Design review of an antibody Fv against bacterial 3-hydroxyanthranilate 3,4-dioxygenase

Target sequence: MRVINFRKKFDQFDELWSPRIIAQMNDNDFKLVRIKGEFEWHSHSDTDEVFIVLDGQLVLEMRAGAVTIGSGEMFVVSAGVEHRPVAEEECRLLLIEKQGTSNTGDQPGAGKGKVGIPA

Starting heavy (HC) and light (LC) variable domains, each numbered sequentially: VH: QVQLQQSGAELARPGASVKLSCKASGYTSTKNLIQWLKQRPGQGLEWIGAIVPLYGIIKFTQKFKDKATLTADKSSTTAYMQLSSLASEDSAVYYCARVGLTPNDPDYWGQGTTLTVSS VL: QAVVTQESALTTSPGETVTLTCRSSTGAVATGIVANWVQEKPDHLFTGLIGGTSNRFPGVPARFSGSLIGDKAALIITGAQTEDEAIYFCALTKKFVWVFGGGTKLTVL

All structures here were predicted, and the effect of each mutation was judged from the modelled interface rather than measured.

The first step changed HC aspartate 105 to glutamate, LC threonine 93 to methionine and LC lysine 95 to leucine, and predicted binding was weaker than for the starting design. The backbones of HC Asp105 and LC Lys95 had hydrogen-bonded to target Arg63 and Ala66 respectively, while LC Thr93 lay at the edge of target Ala64 to Ala66. The variant could not be placed reliably, so no single mutation could be blamed. The starting design remained the incumbent, the best so far.

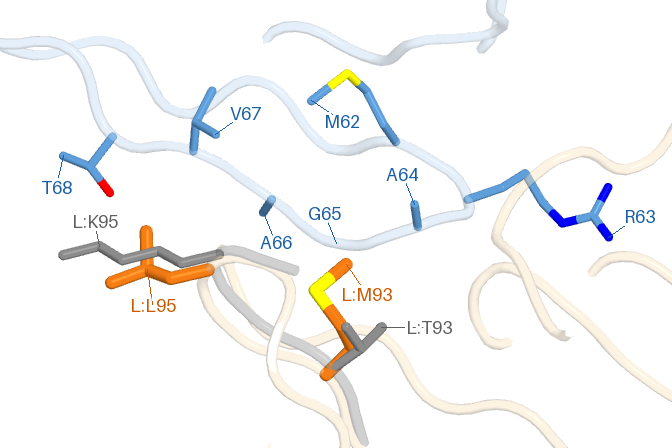
LC threonine 93 to methionine and lysine 95 to leucine, laid onto the earlier pose by target Met62 to Thr68, with old side chains gray, new ones orange and target residues blue. Throughout, dashed lines are the polar contacts of just the one model drawn; the text counts only contacts that most of the models share.

Step 2 changed LC lysine 95 to glutamate, and predicted affinity was much higher. The backbone hydrogen bond to target Ala66 gave way to light contact with Ala66 and Thr68. Elsewhere, HC Leu54 met target Ser78, and HC Tyr55 traded a hydrogen bond to Ser78 for packing on Phe75 and a bond to the Val76 backbone. HC Val99 and Asp107 lost their contacts with target Arg63. The glutamate's own contacts hardly explained the gain, which may have reflected this wider resettling. The variant became the incumbent.

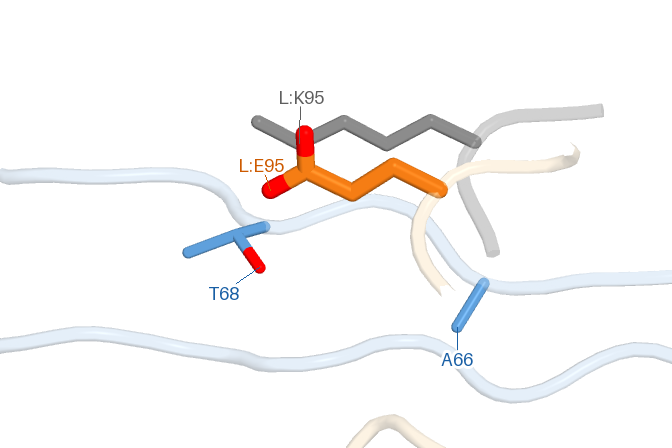
LC lysine 95 to glutamate beside target Ala66 and Thr68.

Step 3, HC leucine 33 to methionine, was computed to be unfavorable. Both side chains packed against target Ala64, but with methionine the new contacts of HC Leu54 and Tyr55 disappeared. The longer, more flexible side chain may have seated the heavy chain differently, and leucine stayed.

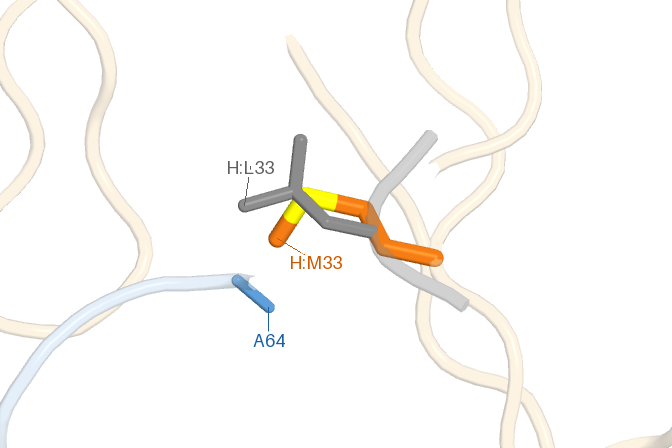
HC leucine 33 to methionine next to target Ala64.

Step 4 combined HC glycine 100 to glutamine, LC asparagine 36 to aspartate and LC asparagine 55 to alanine, and predicted binding was much weaker. LC Asp36 formed a salt bridge with target Arg63 in place of a hydrogen bond to its backbone, while HC Gln100, like the glycine, only grazed it. LC Ala55 gave up the packing on target Trp41, and HC Leu33 and Val99 came away from target Ala64. The added charge pairing did not rescue the set, which was dropped.

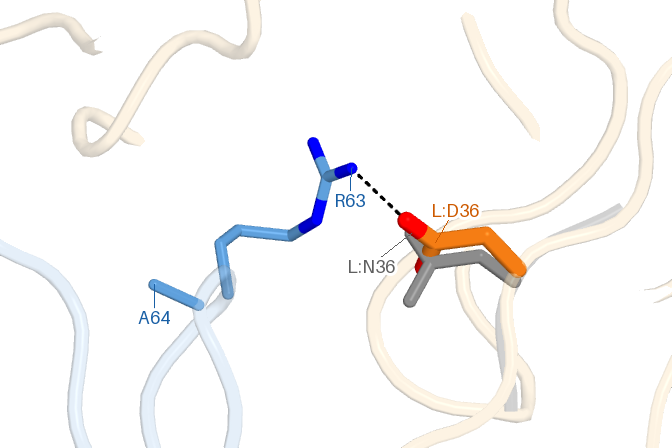
LC asparagine 36 to aspartate near target Arg63 and Ala64.

In step 5, LC threonine 93 to aspartate gave much lower predicted affinity and no dependable pose. Threonine had only brushed target Ala64 and Gly65, but a carboxylate there would probably be shielded from water with no positive partner. Threonine was retained.

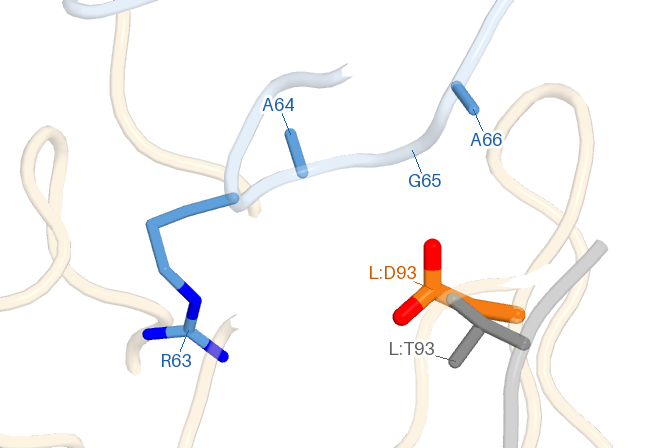
LC threonine 93 to aspartate beside target Arg63 to Ala66.

Step 6 made HC tyrosine 55 to lysine, LC glycine 51 to valine and LC phenylalanine 96 to isoleucine, a set computed to be strongly unfavorable. HC Tyr55 had packed on target Phe75 and bonded to the Val76 and Ser78 backbone, LC Phe96 had covered target Met62, Ala64, Gly65 and Val67, and LC Gly51 had skirted Arg63. No convincing complex emerged. Losing both aromatic rings was a plausible cause, though the valine could have contributed, and none of the mutations was kept.

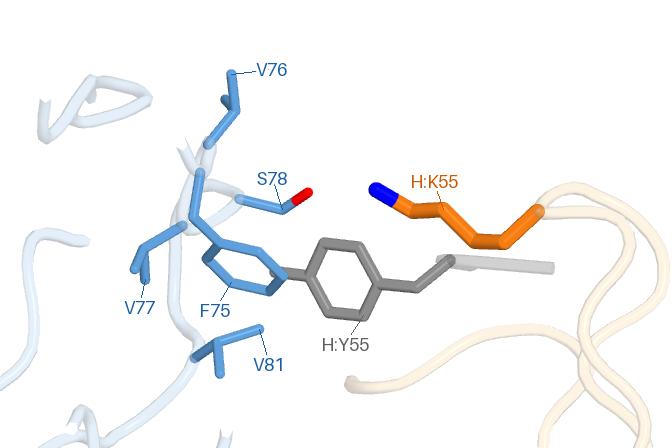
HC tyrosine 55 to lysine, laid onto the earlier pose by target Phe75 to Ser78 and Val81.

Step 7 paired LC glycine 51 to proline with LC phenylalanine 57 to methionine, and predicted binding was weaker. Both new residues packed against target Arg63, which their predecessors had only grazed. However, LC Asn36 and Gly52 lost their hydrogen bonds to the arginine's backbone, suggesting that closer packing had displaced more useful polar contacts. The incumbent stood.

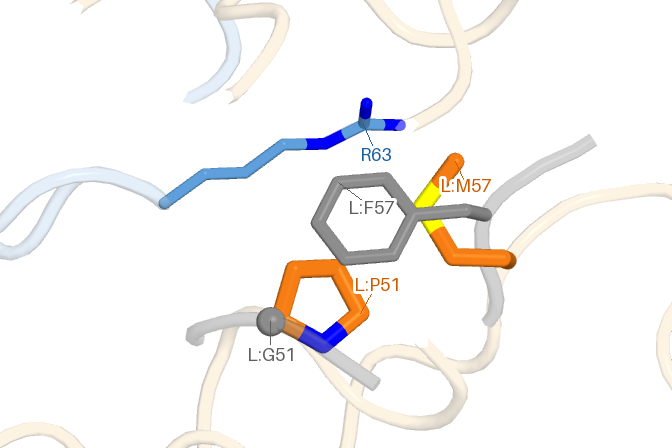
LC glycine 51 to proline and phenylalanine 57 to methionine around target Arg63.

Step 8 changed HC glycine 100 to tyrosine, LC asparagine 55 to methionine and LC phenylalanine 96 to asparagine. Predicted affinity was far lower, and the model found no trustworthy pose. Tyrosine added bulk beside target Arg63, methionine replaced a contact with Trp41, and asparagine put a small polar group on the nonpolar patch around Met62 and Val67. Their effects could not be separated, and all were discarded.

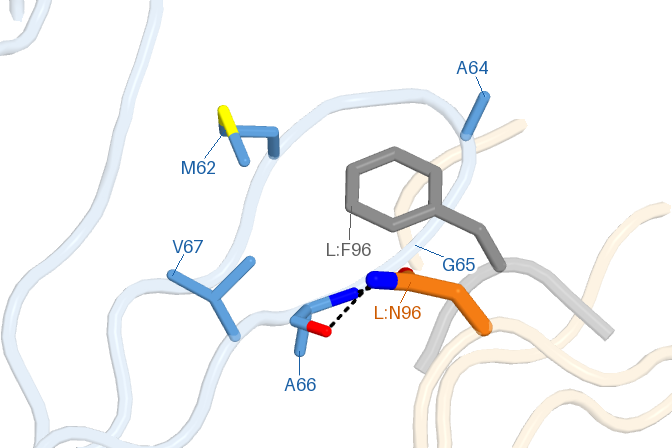
LC phenylalanine 96 to asparagine by target Met62 and Ala64 to Val67.

Step 9, LC threonine 31 to isoleucine with LC valine 34 to leucine, was computed to be favorable. LC Ile31 kept the packing on target Val59, Val86 and Glu88 while giving up a hydrogen bond to Glu88. LC Leu34 lay against target Glu61 and Gly65, as valine had. Slightly larger hydrophobic side chains probably filled the same sites more fully, although neither was tested alone. Both were carried forward.

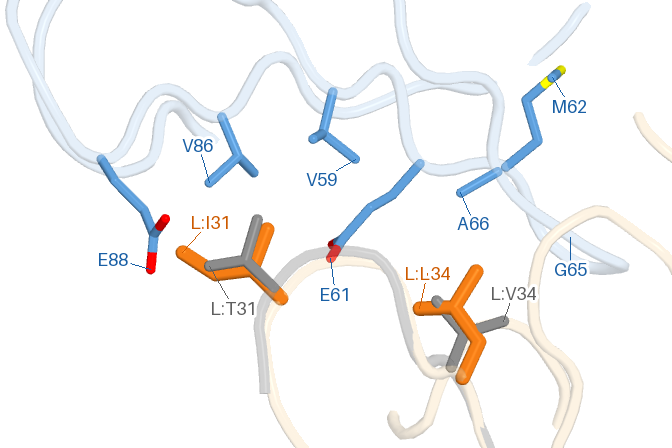
LC threonine 31 to isoleucine and valine 34 to leucine against target Val59, Glu61, Gly65, Val86 and Glu88.

With LC asparagine 36 to lysine, LC glycine 51 to alanine and LC proline 58 to lysine in step 10, predicted binding was much weaker. LC Ala51 packed on target Arg63, but neither lysine found a stable partner, and the bonds from LC positions 36 and 52 to the Arg63 backbone were lost again. Positive charge near the arginine may have added to the cost. The set was dropped.

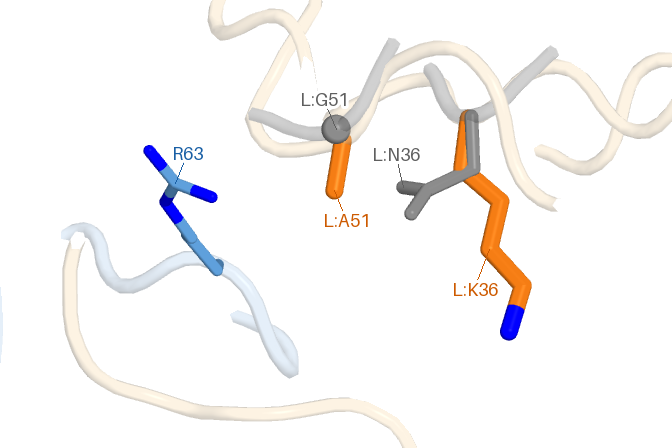
LC glycine 51 to alanine and asparagine 36 to lysine near target Arg63.

Step 11 changed LC threonine 93 to arginine, which was computed to be strongly unfavorable and left the pose uncertain. In the current incumbent, this threonine hydrogen-bonded to the backbone of target Ala64. Taken with the methionine and aspartate variants, the result suggested a tight site suited to a small, neutral side chain. Threonine stayed.

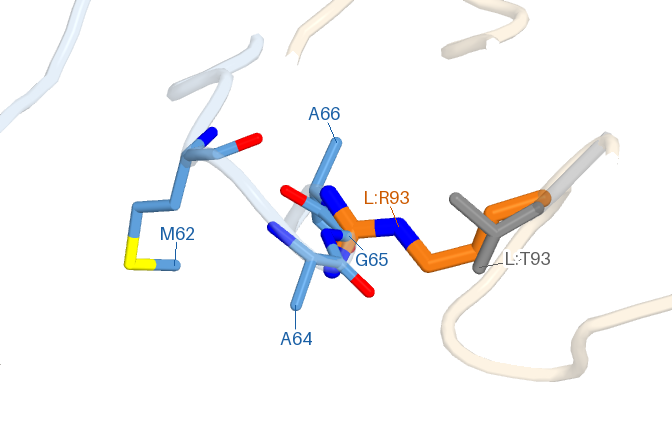
LC threonine 93 to arginine, laid onto the earlier pose by target Met62 and Ala64 to Ala66.

Step 12, LC asparagine 55 to lysine, left predicted affinity essentially unchanged. Lysine kept the contact with target Trp41, reached Arg63 and formed a salt bridge with Glu82. The cost of desolvating a charge near the arginine may have cancelled the benefit, and the incumbent was not replaced.

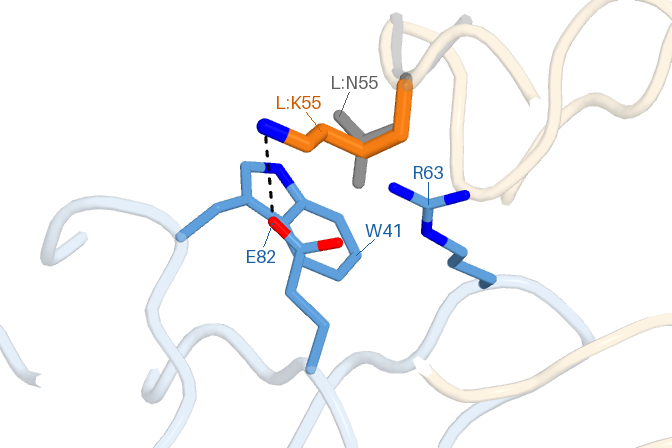
LC asparagine 55 to lysine among target Trp41, Arg63 and Glu82.

In step 13, LC glycine 52 to glutamate made predicted binding far weaker. The new side chain packed on target Trp41 and Arg63 but brought its negative charge close to Glu82. The backbone bond from this position to Arg63 vanished, as did the bond from LC Asn36 and the packing of LC Asn55 on Trp41. Crowding and repulsion both seemed likely, and glycine was retained.

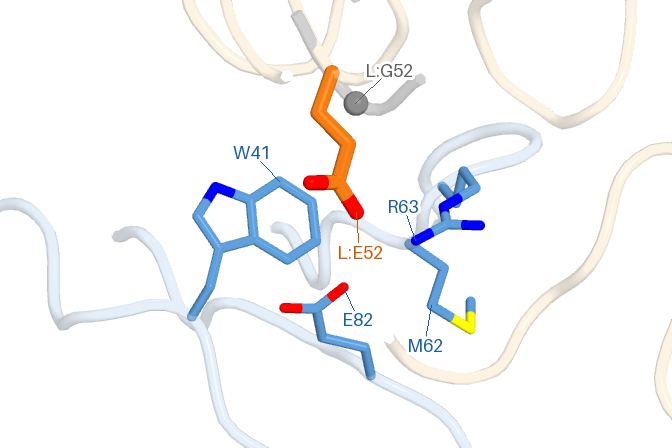
LC glycine 52 to glutamate near target Trp41, Arg63 and Glu82.

Step 14 combined HC glycine 100 to proline, HC leucine 101 to histidine and LC glycine 52 to arginine, and predicted affinity was lower. HC Pro100 packed on target Arg63, while HC His101 stayed on Val81 but lost the backbone bond to Glu82. LC Arg52 formed a salt bridge with Glu82 yet, like glutamate, forfeited the backbone bond to Arg63. That hinted that a long side chain of either charge fitted poorly there, though the HC mutations shared the result. None was adopted.

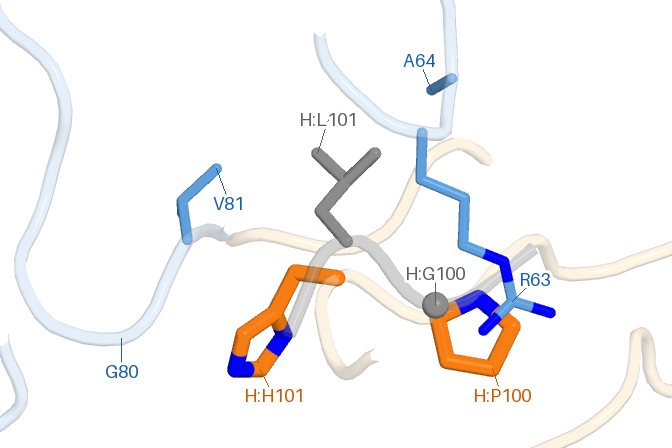
HC glycine 100 to proline and leucine 101 to histidine by target Arg63, Ala64, Gly80 and Val81.

Step 15 changed HC threonine 30 to aspartate, HC leucine 54 to isoleucine and LC asparagine 55 to leucine, and predicted binding was stronger. HC position 30 made no lasting contact before or after. HC Ile54 touched target Ser78 more lightly than leucine had, while neighboring HC Tyr55 regained a hydrogen bond to that serine. LC Leu55 extended the packing from target Trp41 to Arg63 and Glu82, covering much the same surface as lysine without a charge. That may have helped, but it was not isolated, and all three mutations entered the incumbent.

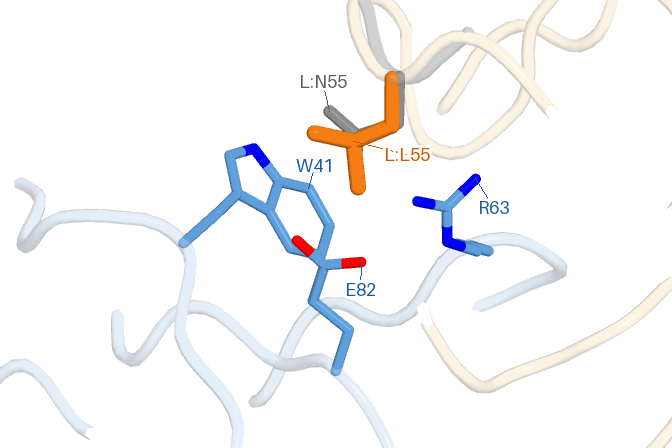
LC asparagine 55 to leucine against target Trp41, Arg63 and Glu82.

Step 16, LC glycine 51 to tyrosine, was computed to be unfavorable. Where glycine had made only glancing contact, tyrosine packed on and hydrogen-bonded to target Arg63 and Glu82, and the HC loop gained backbone bonds to Arg63. In exchange, the contacts of HC Val99 with target Ala64 and LC Gly32 with Glu61 were lost, along with the regained Ser78 bond. Making room for the ring probably disturbed the wider fit, so glycine stayed.

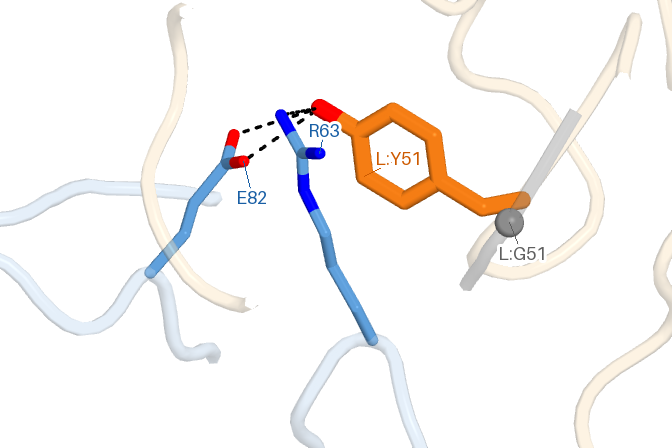
LC glycine 51 to tyrosine beside target Arg63 and Glu82.

Step 17 made HC proline 103 to isoleucine, LC glycine 32 to alanine and LC leucine 55 to isoleucine, and predicted affinity was lower. HC Ile103 left target Ser43 and Glu82 for Gln107 and a backbone bond to Arg63. LC Ala32 preserved the bond to target Glu61, while LC Ile55 no longer reached Glu82. Reduced packing around Glu82 was one possible explanation, and the set was dropped.

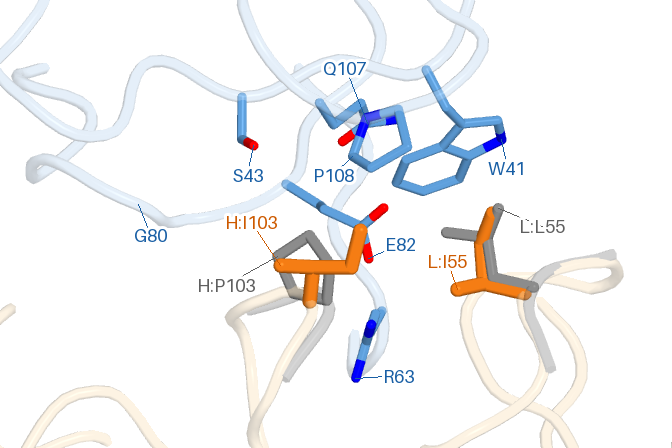
HC proline 103 to isoleucine and LC leucine 55 to isoleucine near target Trp41, Ser43, Arg63, Glu82 and Gln107.

The best design was the one from step 15, with a confidently modelled interface and much stronger predicted binding than the start. It carried HC Asp30 and Ile54 together with LC Ile31, Leu34, Leu55 and Glu95, the last of which now hydrogen-bonded to target Thr68.

Final sequences: VH: QVQLQQSGAELARPGASVKLSCKASGYTSDKNLIQWLKQRPGQGLEWIGAIVPIYGIIKFTQKFKDKATLTADKSSTTAYMQLSSLASEDSAVYYCARVGLTPNDPDYWGQGTTLTVSS VL: QAVVTQESALTTSPGETVTLTCRSSTGAVAIGILANWVQEKPDHLFTGLIGGTSLRFPGVPARFSGSLIGDKAALIITGAQTEDEAIYFCALTKEFVWVFGGGTKLTVL

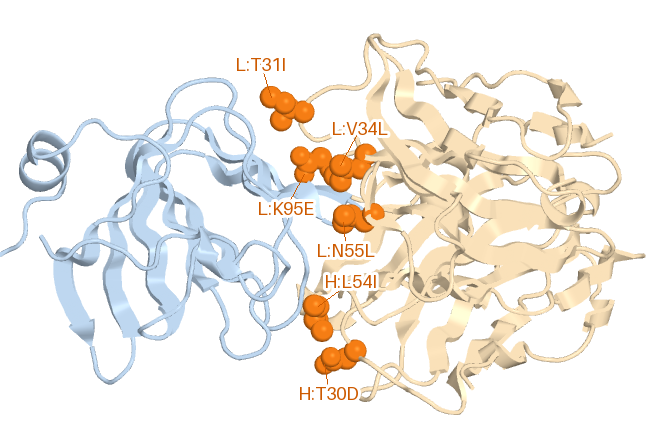
The whole final complex, with the target pale blue, the binder pale orange and side chains that differ from the start as orange spheres.

The predictions favored a binder that gripped the target's Arg63 to Gly65 turn by its backbone and surrounded it with fitted nonpolar groups. LC Asn36 and Gly52 bonded to the Arg63 backbone, and LC Thr93 and Trp98 to that of Ala64, with HC Leu33 and Val99 packed alongside. The preferred designs kept aromatic rings at LC Phe96, over target Met62 and Val67, and at HC Tyr55, by Phe75, although these were only replaced in combination. They had aliphatic side chains at LC 31 against target Val59 and Val86, at LC 34 against Glu61, at LC 55 against Trp41, and at HC 101 against Val81. Glutamate in place of lysine at LC 95 was the one improvement isolated to a single mutation.

The predictions argued against replacing the glycines at LC 51 and 52, putting bulk or charge at LC 93, or placing an acid next to target Glu82. Every variant that replaced HC Gly100 also fared worse, always alongside other mutations. New salt bridges to target Arg63 or Glu82 never came with higher predicted affinity, and the modelled fit favored preserving the backbone hydrogen bonds over adding side-chain contacts at their expense.